# Side-chain swaps in a nanobody against a RelE/ParE family toxin

The target, a type II toxin-antitoxin system RelE/ParE family toxin from Campylobacterota: MYRVKYHKQVVKFLQKQDKNVVLKIINFFDEIKIDLDFSNYDVKQLKGFKNKYRLKISKYRIIFNIENDELLIEVIKAGSRGDIYK

The starting nanobody: QVQLVESGGGLVQAGGSLRLSCAASGRLFSLLIMAWFRQAPGKEREFVAAVEGGGSTDYADSVKGRFTISRDNAKNTVFLQMNSLKPEDTAVYYCAATLGTLPFDKEEDVAYWGQGTQVTVSS

Here is the predicted structure of the unmutated complex.
């Protein structure tokens, strides 16, 4: 089972969002930390990166890393589509 | 945003007990990791204890067996029961909050800090 770490800017972003969206995002990481199975979710690997992924939920995007050697999922960035890549 | 307010600090004799409380205002308390850190004069802030929303806990070695962290999700409150207090426990105690899974031991990962409450243990 993987450990999940949220960067503080992601924590602060999530606290501003609708509760249902926050729960969907939290539940996604709580599910995938067990087996890394995101086949039922809109997840894509970021082009040019080996271990970075983008989760798409509603109008929001969440960037995360999977560090297999450390059994760690790092949730790095969250925002709307236009804001996430700035 | 989350606001954290500590209470229950004070002056206590060595060997005594104190119970600290931290009231959280804001959203989604049950999803947060809640923690206590402390800072003695002239020292860096150090981890004391943490509790996940589901009840799992972690403690600094220096307080294991003497301190107990707990939470009441219905009241948005986290507690620190401090028993067998020593003069070296004298510090300002800070409530802290973030998201994630234990272990949680790095102050840079804290998203929200309280203002602190003073605990003074006299010999």
């Amino acid at each position: 089972m993987y450990r999940v770490k949220y960067h503080k800017q992601v924590v602060k972003f999530l606290q501003k969002q609708d509760k249902n969206v926050v729960l969907k995002i939290i539940n996604f990481f709580d599910e995938i930390k067990i087996d890394l199975d995101f086949s039922n979710y809109d997840v894509k690997q970021l082009k040019g990166f080996k271990n970075k992924y983008r989760l798409k939920i509603s109008k929001y995007r969440i960037i995360f890393n999977i560090e297999n050697d450390e059994l760690l999922i790092e949730v790095i960035k969250a925002g709307s589509r236009g804001d996430i890549y700035k | 945003q989350v606001q954290l307010v500590e209470s229950g600090g004070g002056l206590v004799q060595a060997g005594g007990s104190l119970r600290l409380s931290c009231a959280a205002s804001g959203r989604l308390f049950s999803l947060l990791i809640m923690a206590w850190f402390r800072q003695a004069p002239g020292k860096e802030r150090e981890f004391v204890a943490a509790v996940e929303g589901g009840g799992s806990t972690d403690y600094a070695d220096s307080v294991k067996g003497r301190f107990t962290i707990s939470r009441d999700n219905a009241k948005n409150t986290v507690f620190l029961q401090m028993n067998s207090l020593k003069p070296e426990d004298t510090a300002v105690y800070y409530c802290a909050a973030t998201l994630g899974t234990l272990p949680f031991d790095k102050e840079e990962d804290v998203a929200y800090w309280g203002q602190g409450t003073q605990v003074t243990v006299s010999s």

The site combines a target strand carrying R3, K5 and Y6 with a helical surface, where V11, V22 and L23 lie among polar residues such as Q15 and K19. The binder's CDR1 lies along the helical part, while CDR3 reaches across to the strand. Numbering is sequential along each chain, not by an antibody scheme.

All structures and binding effects here are computed predictions, not measurements. Each step is compared with the working design, the best so far.

## Step 1: D109E

Relative to the starting design, D109E makes the nanobody an equivalent predicted binder. In CDR3, the longer glutamate keeps the aspartate's salt bridge to target K5, and binder D105 picks up one to target R3. Either acid seems to suit this basic strand for now. D109 stays.

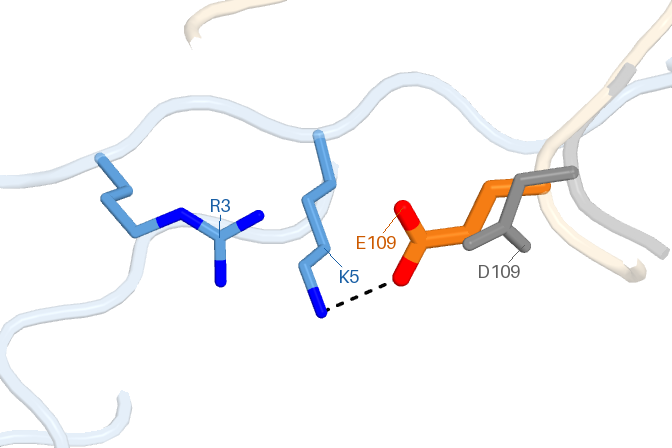
D109E beside target R3 and K5, with the old side chain gray, the new one orange and target residues blue. These views use one predicted model apiece and draw its polar contacts as dashes; a bond that most other predictions lack is treated as absent in the text.

## Step 2: L31Y + I33V + F104L

L31Y + I33V + F104L is expected to weaken binding sharply, and no reliable complex emerges. Binder L31 rests against target L23, whereas I33 and F104 have no lasting contact. Tyrosine may crowd that surface, or the smaller residues may support the loops less well; their effects cannot be separated. None is kept.

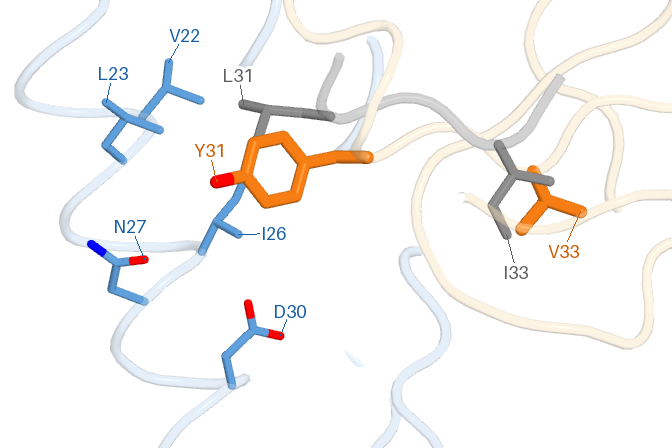
L31Y and I33V with target V22, L23, I26, N27 and D30.

## Step 3: L28R

Following L28R, the target is predicted to be bound worse. The CDR1 leucine lies against target K19 and V22. Arginine hydrogen-bonds to the Q17 backbone and lies along D18 and K19, but leaves V22, while binder V2 and R27 lose their hold on target Q15. Gains elsewhere apparently fail to compensate, so L28 stays.

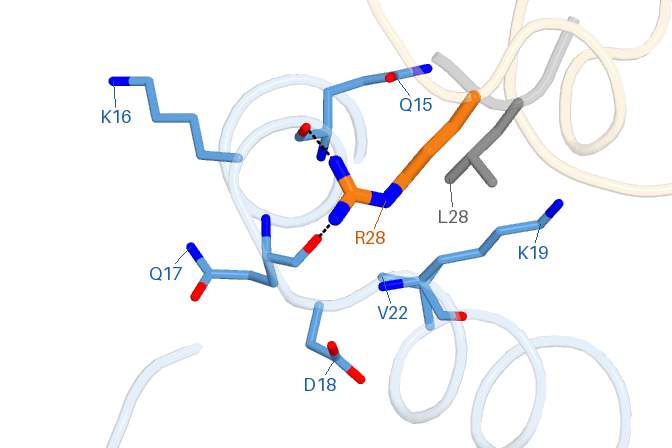
L28R with target Q15 through K19 and V22.

## Step 4: R27K + L99W + L102E

R27K + L99W + L102E makes the nanobody a far poorer predicted binder, with no dependable placement on the target. The swaps disturb both R27's hydrogen bonds to target Q15 and Q17 and L99's nonpolar contact with Y6 and V11; L102 only grazes target R3. Tryptophan may be too large, but no swap can be singled out. All are dropped.

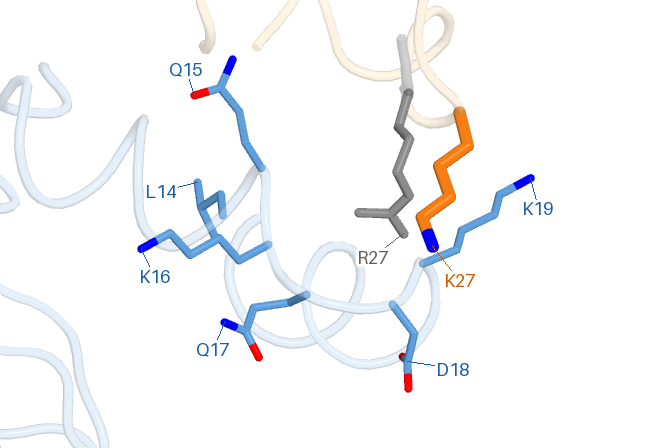
R27K with target L14 through K19.

## Step 5: S56R

S56R is expected to improve binding. Neither residue at this CDR2 position holds a contact with the target, so the effect appears indirect, and the contacts do not reveal its cause. Binder L31 gains target K19 and V22, and L99 gains L14. Meanwhile, T101 loses its hydrogen bonds to the target V4 backbone and P103 its bond to R3. S56R enters the working design.

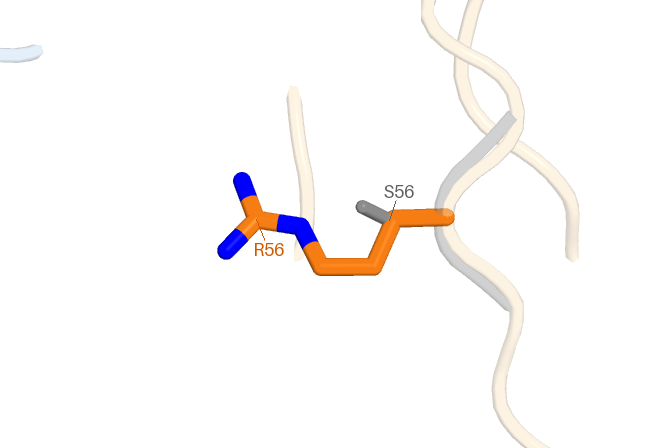
S56R, with the old binder laid onto the new pose and no target residue close enough to draw.

## Step 6: D109S

Following D109S, the target is predicted to be bound worse than by the working design. D109 now forms its salt bridge with target R3 and lies against K5; the short, neutral serine only brushes K5. Binder T101 returns to target V4, and the new L31 and L99 contacts vanish. Losing the charge plausibly contributes. D109 stays.

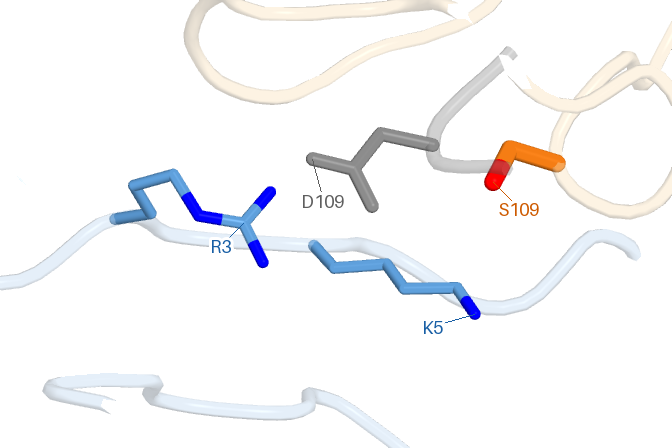
D109S beside target R3 and K5.

## Step 7: S30T + A111I + Y112D

S30T + A111I + Y112D makes the nanobody a much poorer predicted binder, without a trustworthy pose. Binder S30 only skims target K19, but A111 and Y112 both cover V11, and Y112 also meets K8. Added bulk or a carboxylate could be unwelcome over that valine, though neither is tested alone. The set is discarded.

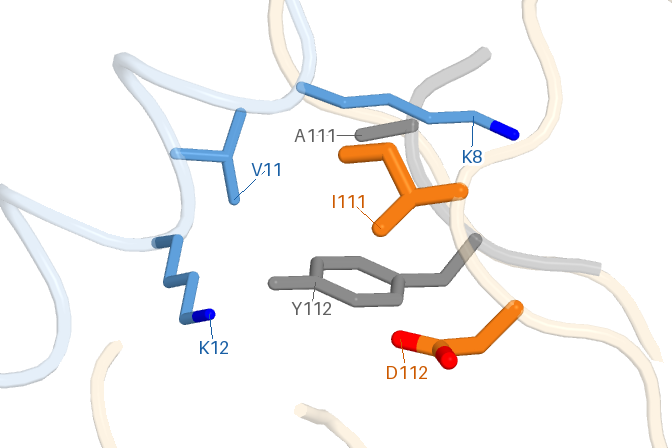
A111I and Y112D with target K8, V11 and K12.

## Step 8: I33V

I33V on its own is expected to weaken binding. Neither side chain holds on to the target, yet binder L31 loses target K19 and V22, and T101 trades its hydrogen bond to D30 for the V4 backbone. Isoleucine's extra methyl group may help position the loops from behind. I33 stays.

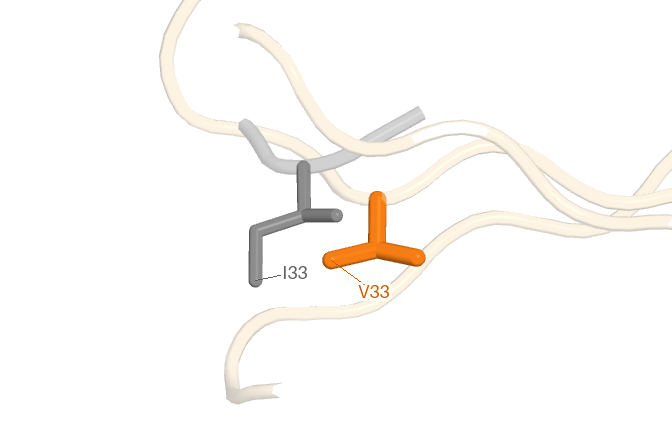
I33V, with no target residue close enough to draw.

## Step 9: R27H

Following R27H, the target is predicted to be bound less well. Histidine keeps a hydrogen bond to the target Q17 backbone and rests against Q15 and K19, but loses the hydrogen bonds to Q15. Arginine's long reach and multiple donors probably suit the exposed carbonyls at this helix end better. R27 stays.

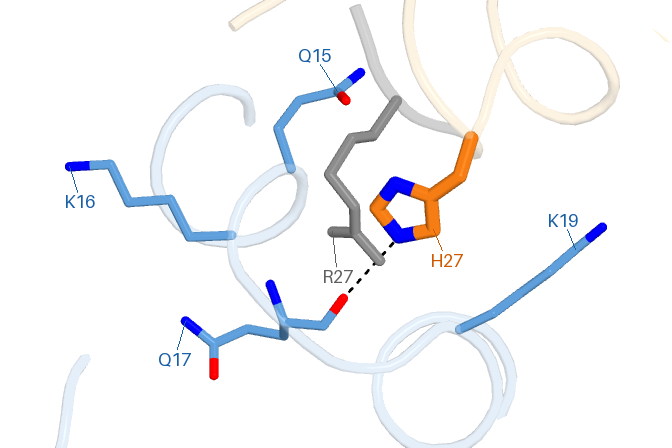
R27H with target Q15, K16, Q17 and K19.

## Step 10: L102W

L102W makes the nanobody a far poorer predicted binder, and the complex cannot be modelled with confidence. L102 engages target K33 through its backbone, which tryptophan could also do. The contacts therefore leave the loss unexplained, although a large ring might reshape CDR3. The swap is dropped.

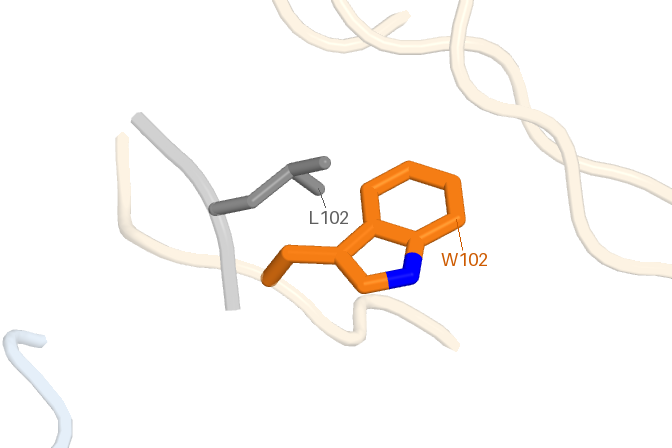
L102W, with no target residue close enough to draw.

## Step 11: D109E

D109E, now alongside R56, is expected to weaken binding. Glutamate preserves the salt bridge to target R3 and the contact with K5. However, binder L31 loses K19 and V22, L99 loses L14, and T101 goes back to V4. Since this swap was neutral in step 1, the preferred acid length seems to depend on how the binder sits. D109 stays.

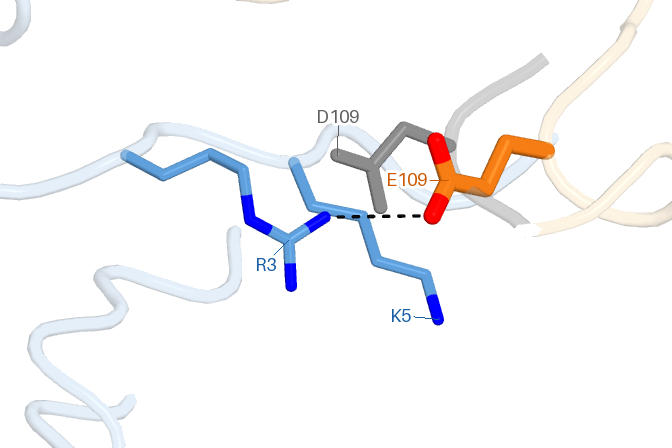
D109E beside target R3 and K5.

## Step 12: L28I + S30T + D109F

Following L28I + S30T + D109F, the target is predicted to be bound far worse, and the pose moves. I28 keeps target Q15 but loses K19 and V22, and T30 loses even serine's light touch on K19. F109 lies against K5 and H7 but cannot form the R3 salt bridge. Both ends of the interface suffer, with no single cause isolated. None is kept.

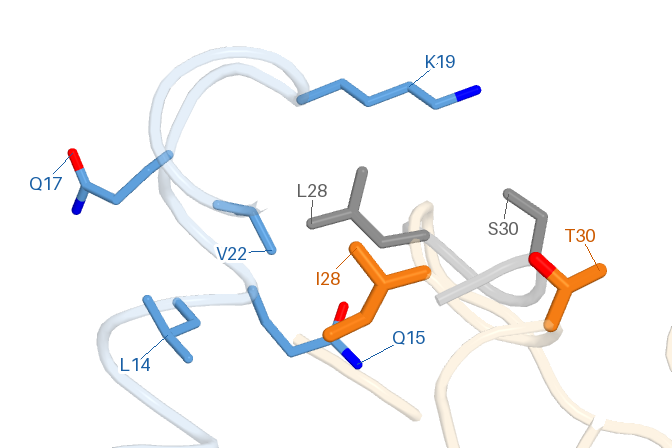
L28I and S30T with target L14, Q15, Q17, K19 and V22.

## Step 13: G100D

G100D makes the nanobody a much poorer predicted binder, leaving no credible docked arrangement. This CDR3 glycine sits just within reach of target Y6 and I26. Aspartate probably forces bulk and charge into a tight, largely nonpolar space, or restricts a bend that glycine allows. G100 stays.

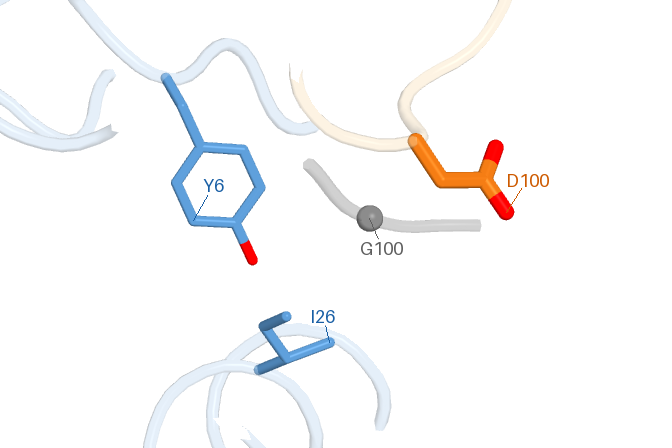
G100D with target Y6 and I26.

## Step 14: R27K

R27K alone is expected to weaken binding. Lysine retains the hydrogen bond to the target Q17 backbone, and its own backbone still bonds to Q15, but the side-chain bond to the Q15 backbone disappears. Several CDR3 contacts also fade. Together with histidine, this suggests that arginine's hydrogen-bonding geometry matters beyond its charge. R27 stays.

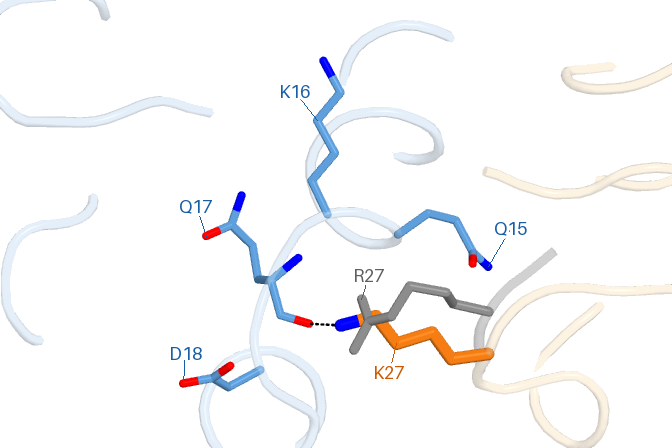
R27K with target Q15 through D18.

## Step 15: L32N

Following L32N, the target is predicted to be bound about as well as before. Leucine and asparagine at this CDR1 position both make only glancing contact with target Q15, although binder L31 loses L23. The leucine apparently contributes little, and the working design is unchanged.

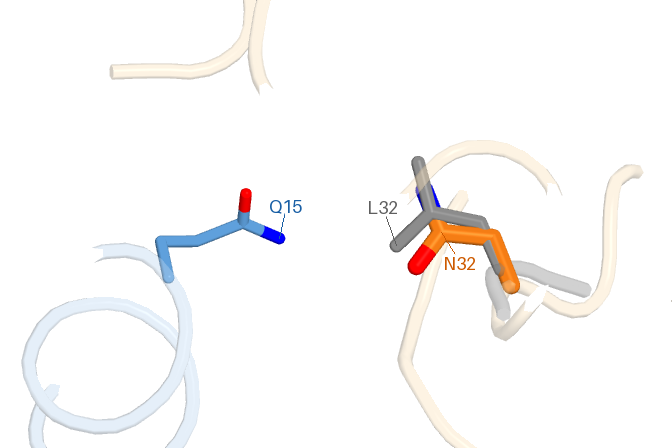
L32N beside target Q15.

## Step 16: L32F

L32F makes the nanobody a better predicted binder. Phenylalanine reaches target V11 and settles against Q15, plausibly covering helical surface that leucine and asparagine leave open. Binder L31 gains target I26, while framework V2 loses Q15. F32 joins R56 in the working design.

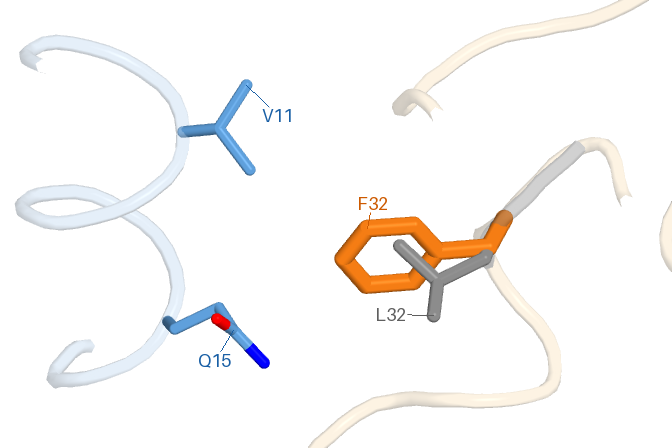
L32F with target V11 and Q15.

## Step 17: L31F + R56S + P103Y

L31F + R56S + P103Y is expected to weaken binding greatly. F31 keeps target K19 but exchanges V22 and I26 for L23. Y103 hydrogen-bonds to R3 in place of proline's contact with M1, and position 56 remains out of contact. Binder T101 again meets target V4. Undoing S56R may account for part of the loss, but the shares are unknown. All are dropped.

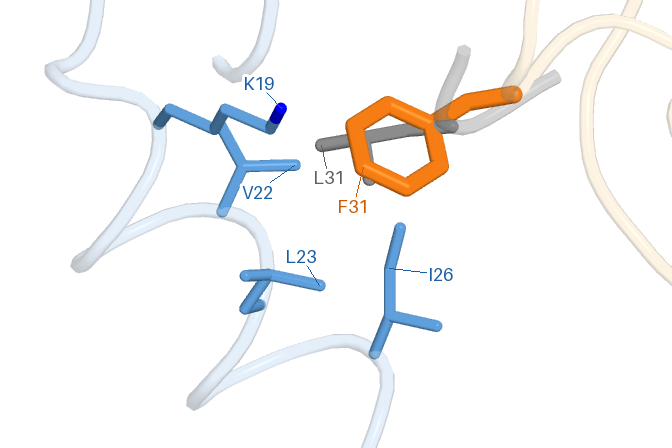
L31F with target K19, V22, L23 and I26.

## Step 18: L28W + F32T + Y112L

Following L28W + F32T + Y112L, the target is predicted to be bound better. W28 keeps target K19 and V22, adds D18 and hydrogen-bonds to the L14 backbone. T32 gives up V11 and Q15, and L112 loses V11 and only brushes K8. Binder R27 loses its bond to Q17, while T101 gains one to K33.

Tryptophan's combination of a broad nonpolar face and a donor is an attractive explanation, but no variant isolates it. All three swaps are kept.

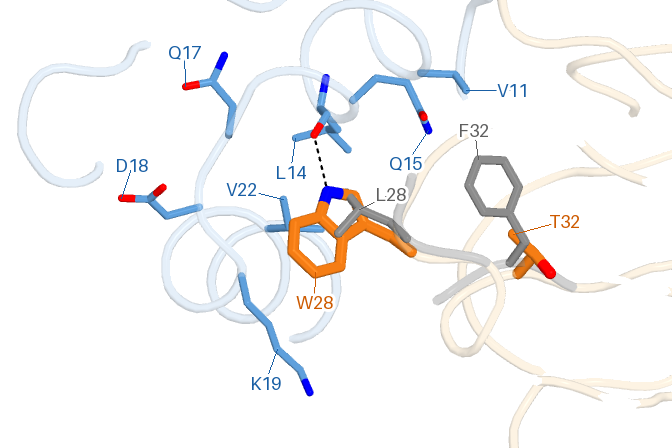
L28W and F32T with target V11, L14, Q15, Q17, D18, K19 and V22.

## The final design

The best design overall carries L28W + L32T + S56R + Y112L relative to the start. It is predicted to bind far better, with a confidently modelled interface.

Its sequence: QVQLVESGGGLVQAGGSLRLSCAASGRWFSLTIMAWFRQAPGKEREFVAAVEGGGRTDYADSVKGRFTISRDNAKNTVFLQMNSLKPEDTAVYYCAATLGTLPFDKEEDVALWGQGTQVTVSS

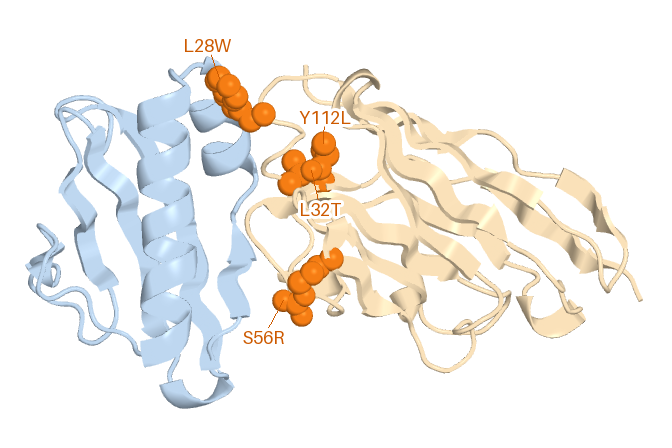
The final complex, target pale blue and binder pale orange, with side chains that differ from the start as orange spheres.

## What this target wants

On the helical surface, the predictions favor arginine at binder position 27 for the target Q15 backbone, and a large, mostly nonpolar residue at 28 over K19 and V22, tryptophan in the best combination. Leucines at 31 and 99 cover target L23, I26, Y6 and V11. Phenylalanine helps at 32, but is dispensable alongside W28 and L112.

In CDR3, they favor glycine at 100 and aspartate at 109, paired with target R3. In the best model, binder T101 hydrogen-bonds to target D30 and K33, and the E108 backbone to K5. After S56R, every return of T101 to the V4 backbone accompanies weaker predicted binding. R56 and I33 are favored despite lacking direct contacts.

The predictions argue against histidine or lysine at 27, arginine at 28, valine at 33, aspartate at 100, tryptophan at 102, and removing the charge at 109 or, with R56 present, lengthening that side chain. Aromatic residues at 31 and 99 appear only in poorly performing combinations, so the case against them is less certain.